Target, phage tail assembly chaperone G from Macrococcus: MRKINLITDLEKGTKKEFTSSFTKGSLAMRALKIGKAFEDMPEGVTPDIELIDELADVVAESYNGQFTKEEMLDGIDAPELFEILMEQLQSIFAKKEVSDTTKDFLDKKNK

Starting nanobody (VHH): QVQLVESGGGLVQPGRSLRLSCAASGYSLILQRAAWYRQAPGKQRELVASIKSSGSADYADSVKGRFTISRDNGKNTVYLQMNSLKPEDTAVYYCNVHLMGYWGQGTQVTVSS

In silico complex, binder last:
């Protein structure tokens, strides 16, 4: 289950947690294209603002209308924005998390 | 708290091998290009190798055929196998996540008789 914490009232410092349990396959395909575009950028280049904006669209849409893109962007402190968006991108493809003990067992069984 | 921890460095004789590891915590490498850089005393940090999420790798000319970059996404770890080490490979080796400004503290590799 994916989640994001957004500031919803800056004056009071109120934060709200939103969750997403479903992401459309078409949105996941857009996310993959965005991820590949970031990978293909040269070393040391500042990320393209248009590409970051597309990433924000995908991340906001992946929460199924619980907030707008603007509400999401205004709910994240500016120095944290790119890191949070990239974490959200990665989370679209994360499989259901298993315990470290379970992962060790499965790895041994598969060898 | 994103953390990159390099390990596997040491003092070795020319012609020997070392395997470096970079373990990431607090950030997933699953869709990320990762890279190894090195910096010798008095020189600029230089790209040694990079690897995309697909497994596609690129190398600096000075290490082609001797070094191999690899990744294990299940362990959130990137590796650098360094064979046929030469004195000119002496440097601090750093791993990095593409575009994210995350760097480890580095691991020293010294190749000397």
């Amino acid at each position: 289950m994916r989640k994001i914490n957004l500031i919803t009232d800056l004056e009071k410092g109120t934060k709200k947690e939103f969750t997403s349990s479903f992401t459309k396959g078409s949105l996941a395909m857009r996310a993959l294209k965005i991820g590949k575009a970031f990978e293909d950028m040269p070393e040391g280049v500042t990320p393209d603002i248009e590409l970051i904006d597309e990433l924000a669209d995908v991340v906001a849409e992946s929460y199924n209308g619980q907030f707008t893109k603007e509400e999401m962007l205004d709910g994240i402190d500016a120095p944290e924005l790119f890191e949070i968006l990239m974490e959200q991108l990665q989370s679209i493809f994360a499989k259901k998390e298993v315990s470290d003990t379970t992962k060790d067992f499965l790895d041994k069984k598969n060898k | 708290q994103v953390q990159l921890v390099e390990s596997g460095g040491g003092l070795v004789q020319p012609g020997r091998s070392l395997r470096l590891s970079c373990a990431a915590s607090g950030y997933s490498l699953i869709l990320q290009r990762a890279a190894w850089y090195r910096q010798a005393p008095g020189k600029q940090r230089e790209l040694v190798a990079s690897i995309k999420s697909s497994g596609s790798a690129d190398y600096a000319d000075s290490v082609k055929g001797r070094f191999t970059i690899s990744r294990d996404n299940g362990k959130n770890t990137v590796y650098l196998q360094m064979n046929s080490l030469k004195p000119e490979d002496t440097a601090v080796y750093y791993c990095n996540v593409h575009l994210m400004g995350y760097w480890g503290q580095g691991t020293q590799v010294t190749v000397s008789s």

Residues are numbered sequentially along each chain, not by an antibody scheme. The target site combined an acidic patch (E39, D40, E43) with hydrophobic side chains (L32, F38, M41, F82, M86, F93) and the polar E83, E87 and Q90. All three binder loops met the acidic patch, while CDR1 also reached target Q90 and F93, and CDR3 lay against target F38, M41 and F82. All structures and outcomes were computed rather than measured.

In trial 1, binding was evaluated for S28Y, L31I, K52R and D58N, which together were predicted to help. Binder S28 had only grazed target Q90, whereas the larger Y28 rested on Q90, S91 and A94. Binder I31 kept target L32, exchanged F93 for G35 and formed a backbone hydrogen bond to Q90. Binder R52 preserved the salt bridge to target D40, though near the positive K36, and binder position 58 made no lasting contact. Added packing may explain the gain, but no replacement was isolated. All four were carried forward.

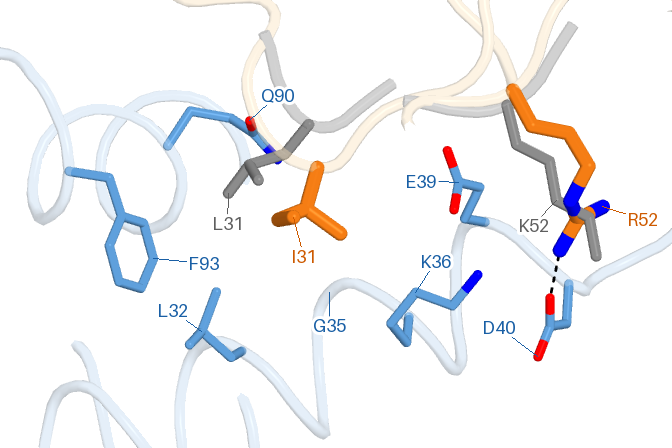
Binder L31I and K52R with target L32, G35, D40 and Q90, showing old side chains in gray, new ones in orange and target residues in blue. The close-ups each come from a single predicted structure, whose polar contacts are dashed; some don't hold up in repeat predictions, and the text doesn't count them.

Per the model, Y28L, R52G, S53D and Y102R in trial 2 probably impaired recognition severely. No reliable pose emerged. Glycine could not keep the salt bridge to target D40, and aspartate put a negative charge where binder S53 had hydrogen-bonded to target E39, so either may have contributed.

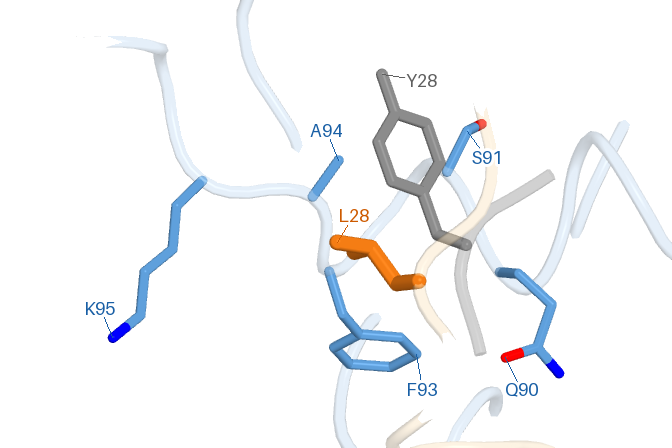
Binder Y28L, laid onto the earlier pose, with target Q90, S91 and A94.

Carrying L29V, the modelled complex in trial 3 appeared less stable than that of the best design so far. Leucine had brushed target Q90, while valine packed against F93. Despite some gains nearby, binder Y27 lost target M86 and E87, and binder Y28 lost target Q90, suggesting an unfavorable shift of CDR1 in this sequence context.

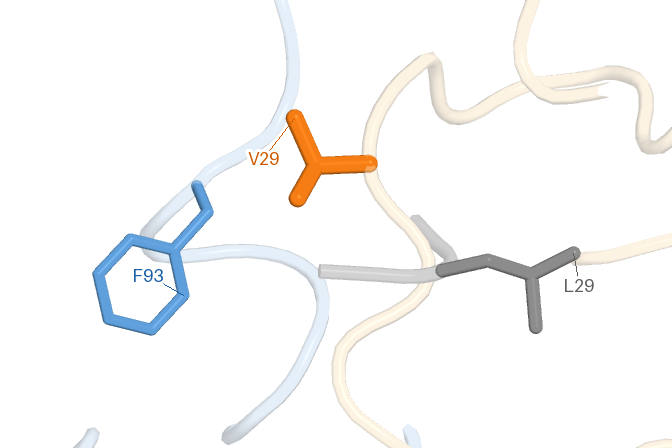
Binder L29V with target F93, the old binder laid onto the new pose.

For I30L, R52T and M100L in trial 4, predicted binding was lower. Binder L30 stayed on target F93 but lacked the backbone hydrogen bond to Q90. The short, neutral binder T52 lost the salt bridge to target D40, and binder L100 left target E83 and M86. Any of these losses could have mattered.

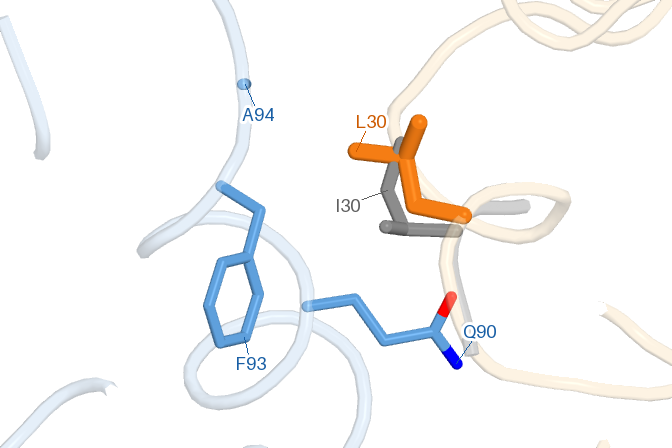
Binder I30L with target Q90, F93 and A94.

Swapped into the best design so far in trial 5, L99N sharply impaired predicted binding. Leucine had sat among target F38, M41 and F82, and the variant could not be placed with confidence. A polar amide presumably suited this hydrophobic cluster poorly.

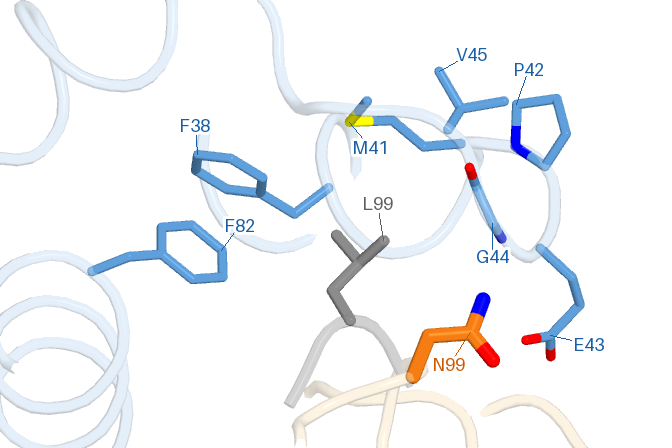
Binder L99N, laid onto the earlier pose, with target F38, M41 and F82.

The trial 6 variant, with Y28K, R33S and L99M, showed a loss in predicted affinity. Binder K28 only skimmed the surface that tyrosine had covered. Binder S33 hydrogen-bonded to target E39 but lacked arginine's bond to the M41 backbone. Binder M99 kept target M41 and exchanged F38 and F82 for P47 and E43. The new contacts apparently did not compensate.

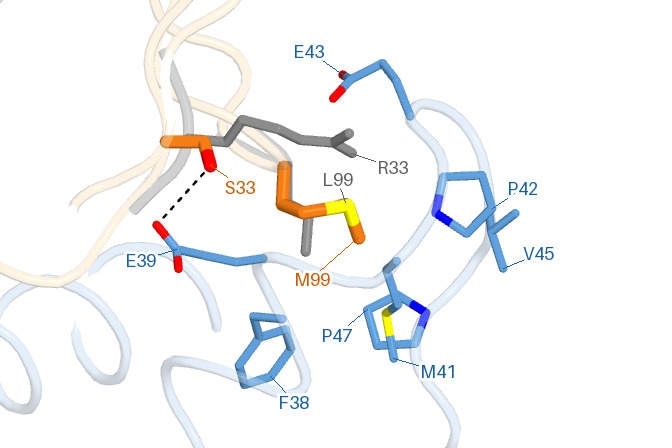
Binder L99M and R33S with target F38, E39, M41 and P47.

In trial 7, binding was evaluated for Y28E, I31P, Q32I and S53P, which were predicted to hurt greatly. The binding mode was unresolved. The backbones of binder I31 and S53 had hydrogen-bonded to target Q90 and E39, respectively. Proline lacks an amide hydrogen and restricts loop shape, so it may have disrupted both.

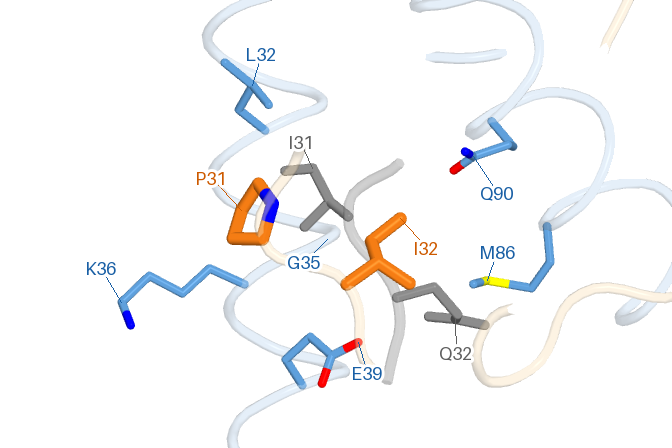
Binder I31P and Q32I with target L32, G35, E39 and Q90.

According to the model, Y27F, S53Q and Y102T in trial 8 probably weakened recognition greatly. No dependable complex was obtained. Binder position 27 lost its hydroxyl beside target M86, E87 and Q90, glutamine may have been too long to bond to target E39 as serine had, and threonine removed the ring lying on target E83. These effects could not be separated.

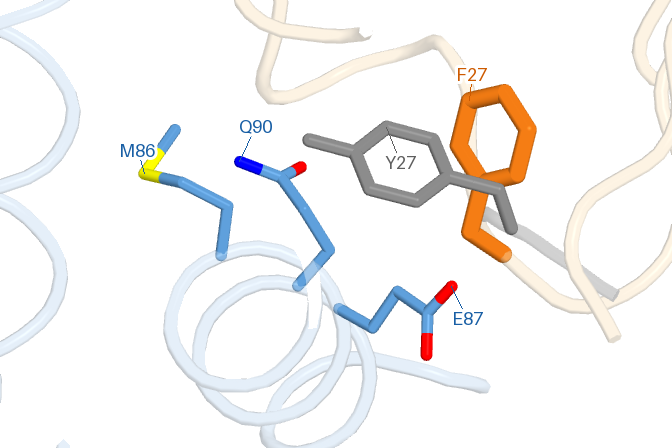
Binder Y27F, laid onto the earlier pose, with target M86, E87 and Q90.

With R52Y, L99N and G101P, the modelled complex in trial 9 appeared far less stable than that of the best design so far. Its geometry was uncertain. L99N had been damaging alone and may have sufficed. The other replacements removed the charge paired with target D40 and altered a backbone that had hydrogen-bonded to target E83.

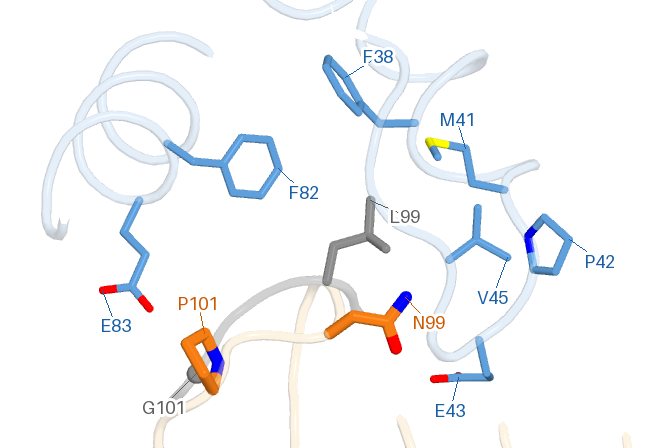
Binder L99N and G101P, laid onto the earlier pose, with target F38, M41, F82 and E83.

For A34L in trial 10, predicted binding was higher. Neither side chain made a persistent target contact, so the effect was probably indirect, perhaps through packing within the nanobody. Binder Q32 gained a hydrogen bond to target Q90. Binder R52 bonded to the backbone of target E39, packed against D40 and was no longer close to K36. L34 was retained in the binder.

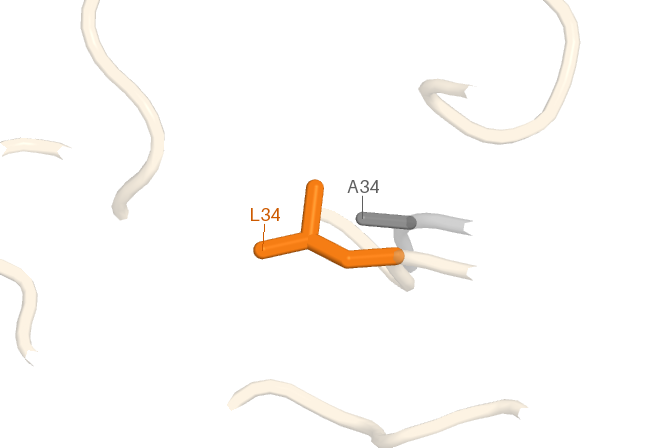
Binder A34L, with no target residue close enough to be drawn.

Introduced into the best design so far in trial 11, L29V, I30Y and G101D boosted predicted binding. Binder Y30 kept target F93 and the backbone hydrogen bond to Q90, and reached L32 in place of A94. Binder V29 only grazed target Q90, and binder position 101 remained without a steady contact. Binder I31 and Q32 gained packing, while Y28 and M100 lost some. An aromatic ring spanning two hydrophobic residues is a plausible, unisolated cause. All three replacements were carried forward, including L29V, which had been unfavorable alone.

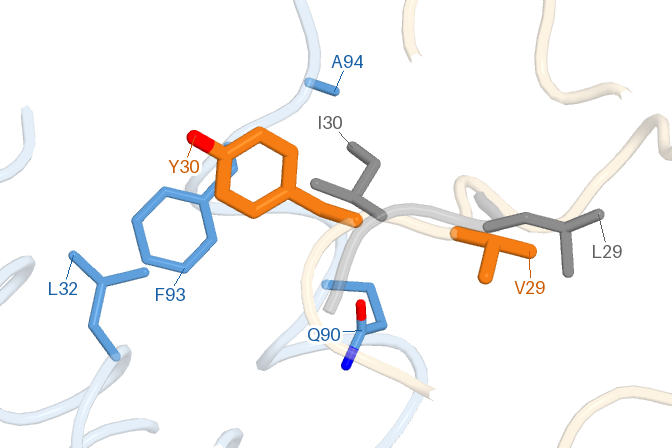
Binder I30Y and L29V with target L32, Q90, F93 and A94.

The trial 12 variant, with Y27L, Y30E and R52P, showed a large loss in computed affinity. It had no trustworthy pose. Likely liabilities were the missing ring against target M86, a carboxylate facing target L32 and F93, and a proline unable to pair with target D40.

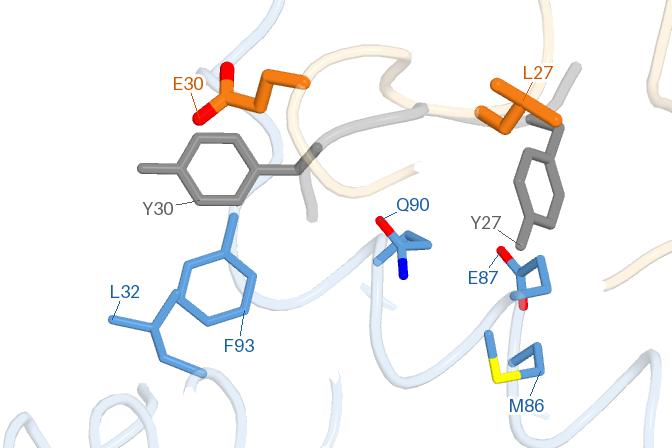
Binder Y27L and Y30E, laid onto the earlier pose, with target L32, M86 and F93.

In trial 13, binding was evaluated for Y27L, R33Q and Y102H, which were predicted to hurt severely. Binder L27 kept target E87 and Q90 but lost M86. Binder Q33 bonded to target E39 through its own backbone, without arginine's bonds to the backbone of target E39 and M41. Binder H102 reproduced tyrosine's contacts with target E83, making the other two replacements likelier causes.

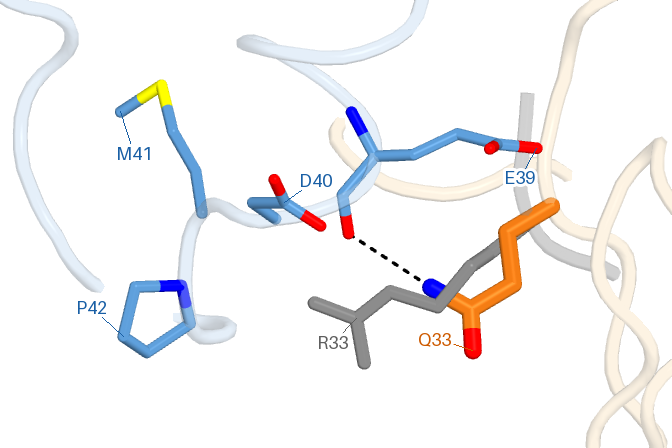
Binder R33Q with target E39, D40, M41 and P42.

Per the model, Y30I, Q32S, R52T and M100L in trial 14 probably caused a large drop in recognition. Binder I30 lost target L32, the small binder S32 kept only a hydrogen bond to target Q90, and binder T52 lost target D40. Binder L100 remained against target E83 and M86 this time and added F82, so the losses in CDR1 and CDR2 seemed the better explanation.

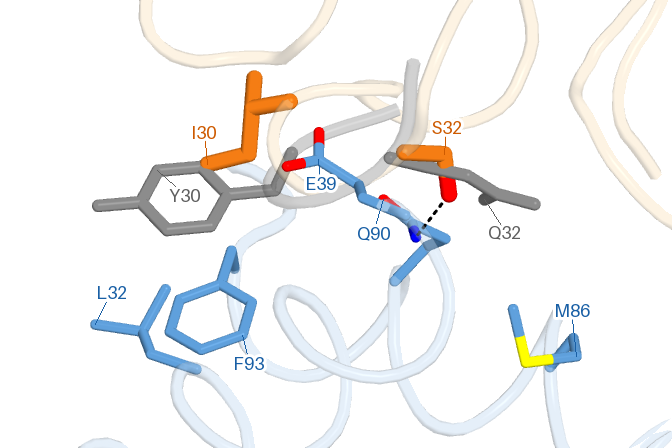
Binder Q32S and Y30I with target L32, M86, Q90 and F93.

Carrying Y28H, I31V and H98F, the modelled complex in trial 15 appeared much less stable than that of the best design so far. No convincing arrangement was found. Phenylalanine could not supply the hydrogen bonds from binder H98 to target E43 and the M41 backbone, and the smaller CDR1 side chains may also have reduced packing.

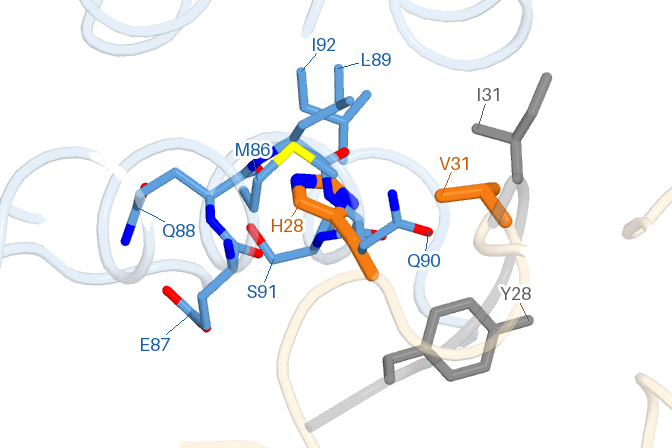
Binder I31V and Y28H, laid onto the earlier pose, with target M86, E87, Q90 and S91.

For R33G in trial 16, predicted binding was far lower. Glycine made a backbone hydrogen bond to target E39, but arginine's packing there and its bonds to the backbone of target E39 and M41 disappeared. Binder Y27 also lost target M86 and E87, suggesting that the replacement both removed an anchor and loosened CDR1.

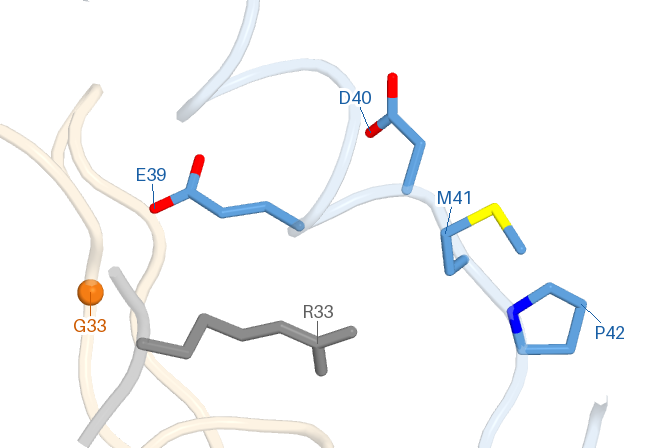
Binder R33G with target E39, D40, M41 and P42.

The best design overall came from trial 11 and carried S28Y, L29V, I30Y, L31I, A34L, K52R, D58N and G101D. It was predicted to bind far better than the start, with a confidently modelled interface.

Final nanobody: QVQLVESGGGLVQPGRSLRLSCAASGYYVYIQRLAWYRQAPGKQRELVASIRSSGSANYADSVKGRFTISRDNGKNTVYLQMNSLKPEDTAVYYCNVHLMDYWGQGTQVTVSS

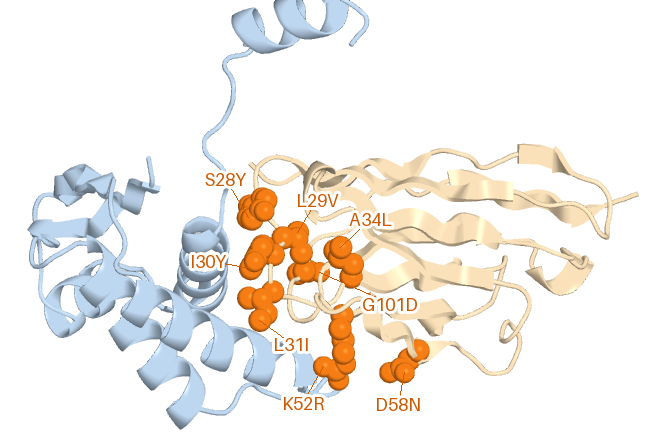
The whole final complex, with the target pale blue, the binder pale orange and side chains that differ from the start as orange spheres.

The predictions favor a binder that covers the target's hydrophobic surfaces and donates hydrogen bonds around its acidic patch. Single replacements give the clearest support to three binder positions: arginine at 33 to reach the backbone of target E39 and M41, hydrophobic leucine at 99 against target F38 and F82, and leucine at 34, apparently as indirect support.

With less certainty, the combined replacements favor tyrosines at binder positions 27, 28 and 30 along target M86 to A94, supported by binder I31 and Q32. They also favor a positive side chain at binder position 52 for target D40, a small donor at 53 for target E39 and histidine at 98 for target E43, with binder M100 and Y102 covering target E83. The predictions argue against shortening binder R33 or making position 99 polar and, more tentatively, against prolines in the contact loops or acidic side chains facing target E39 or F93.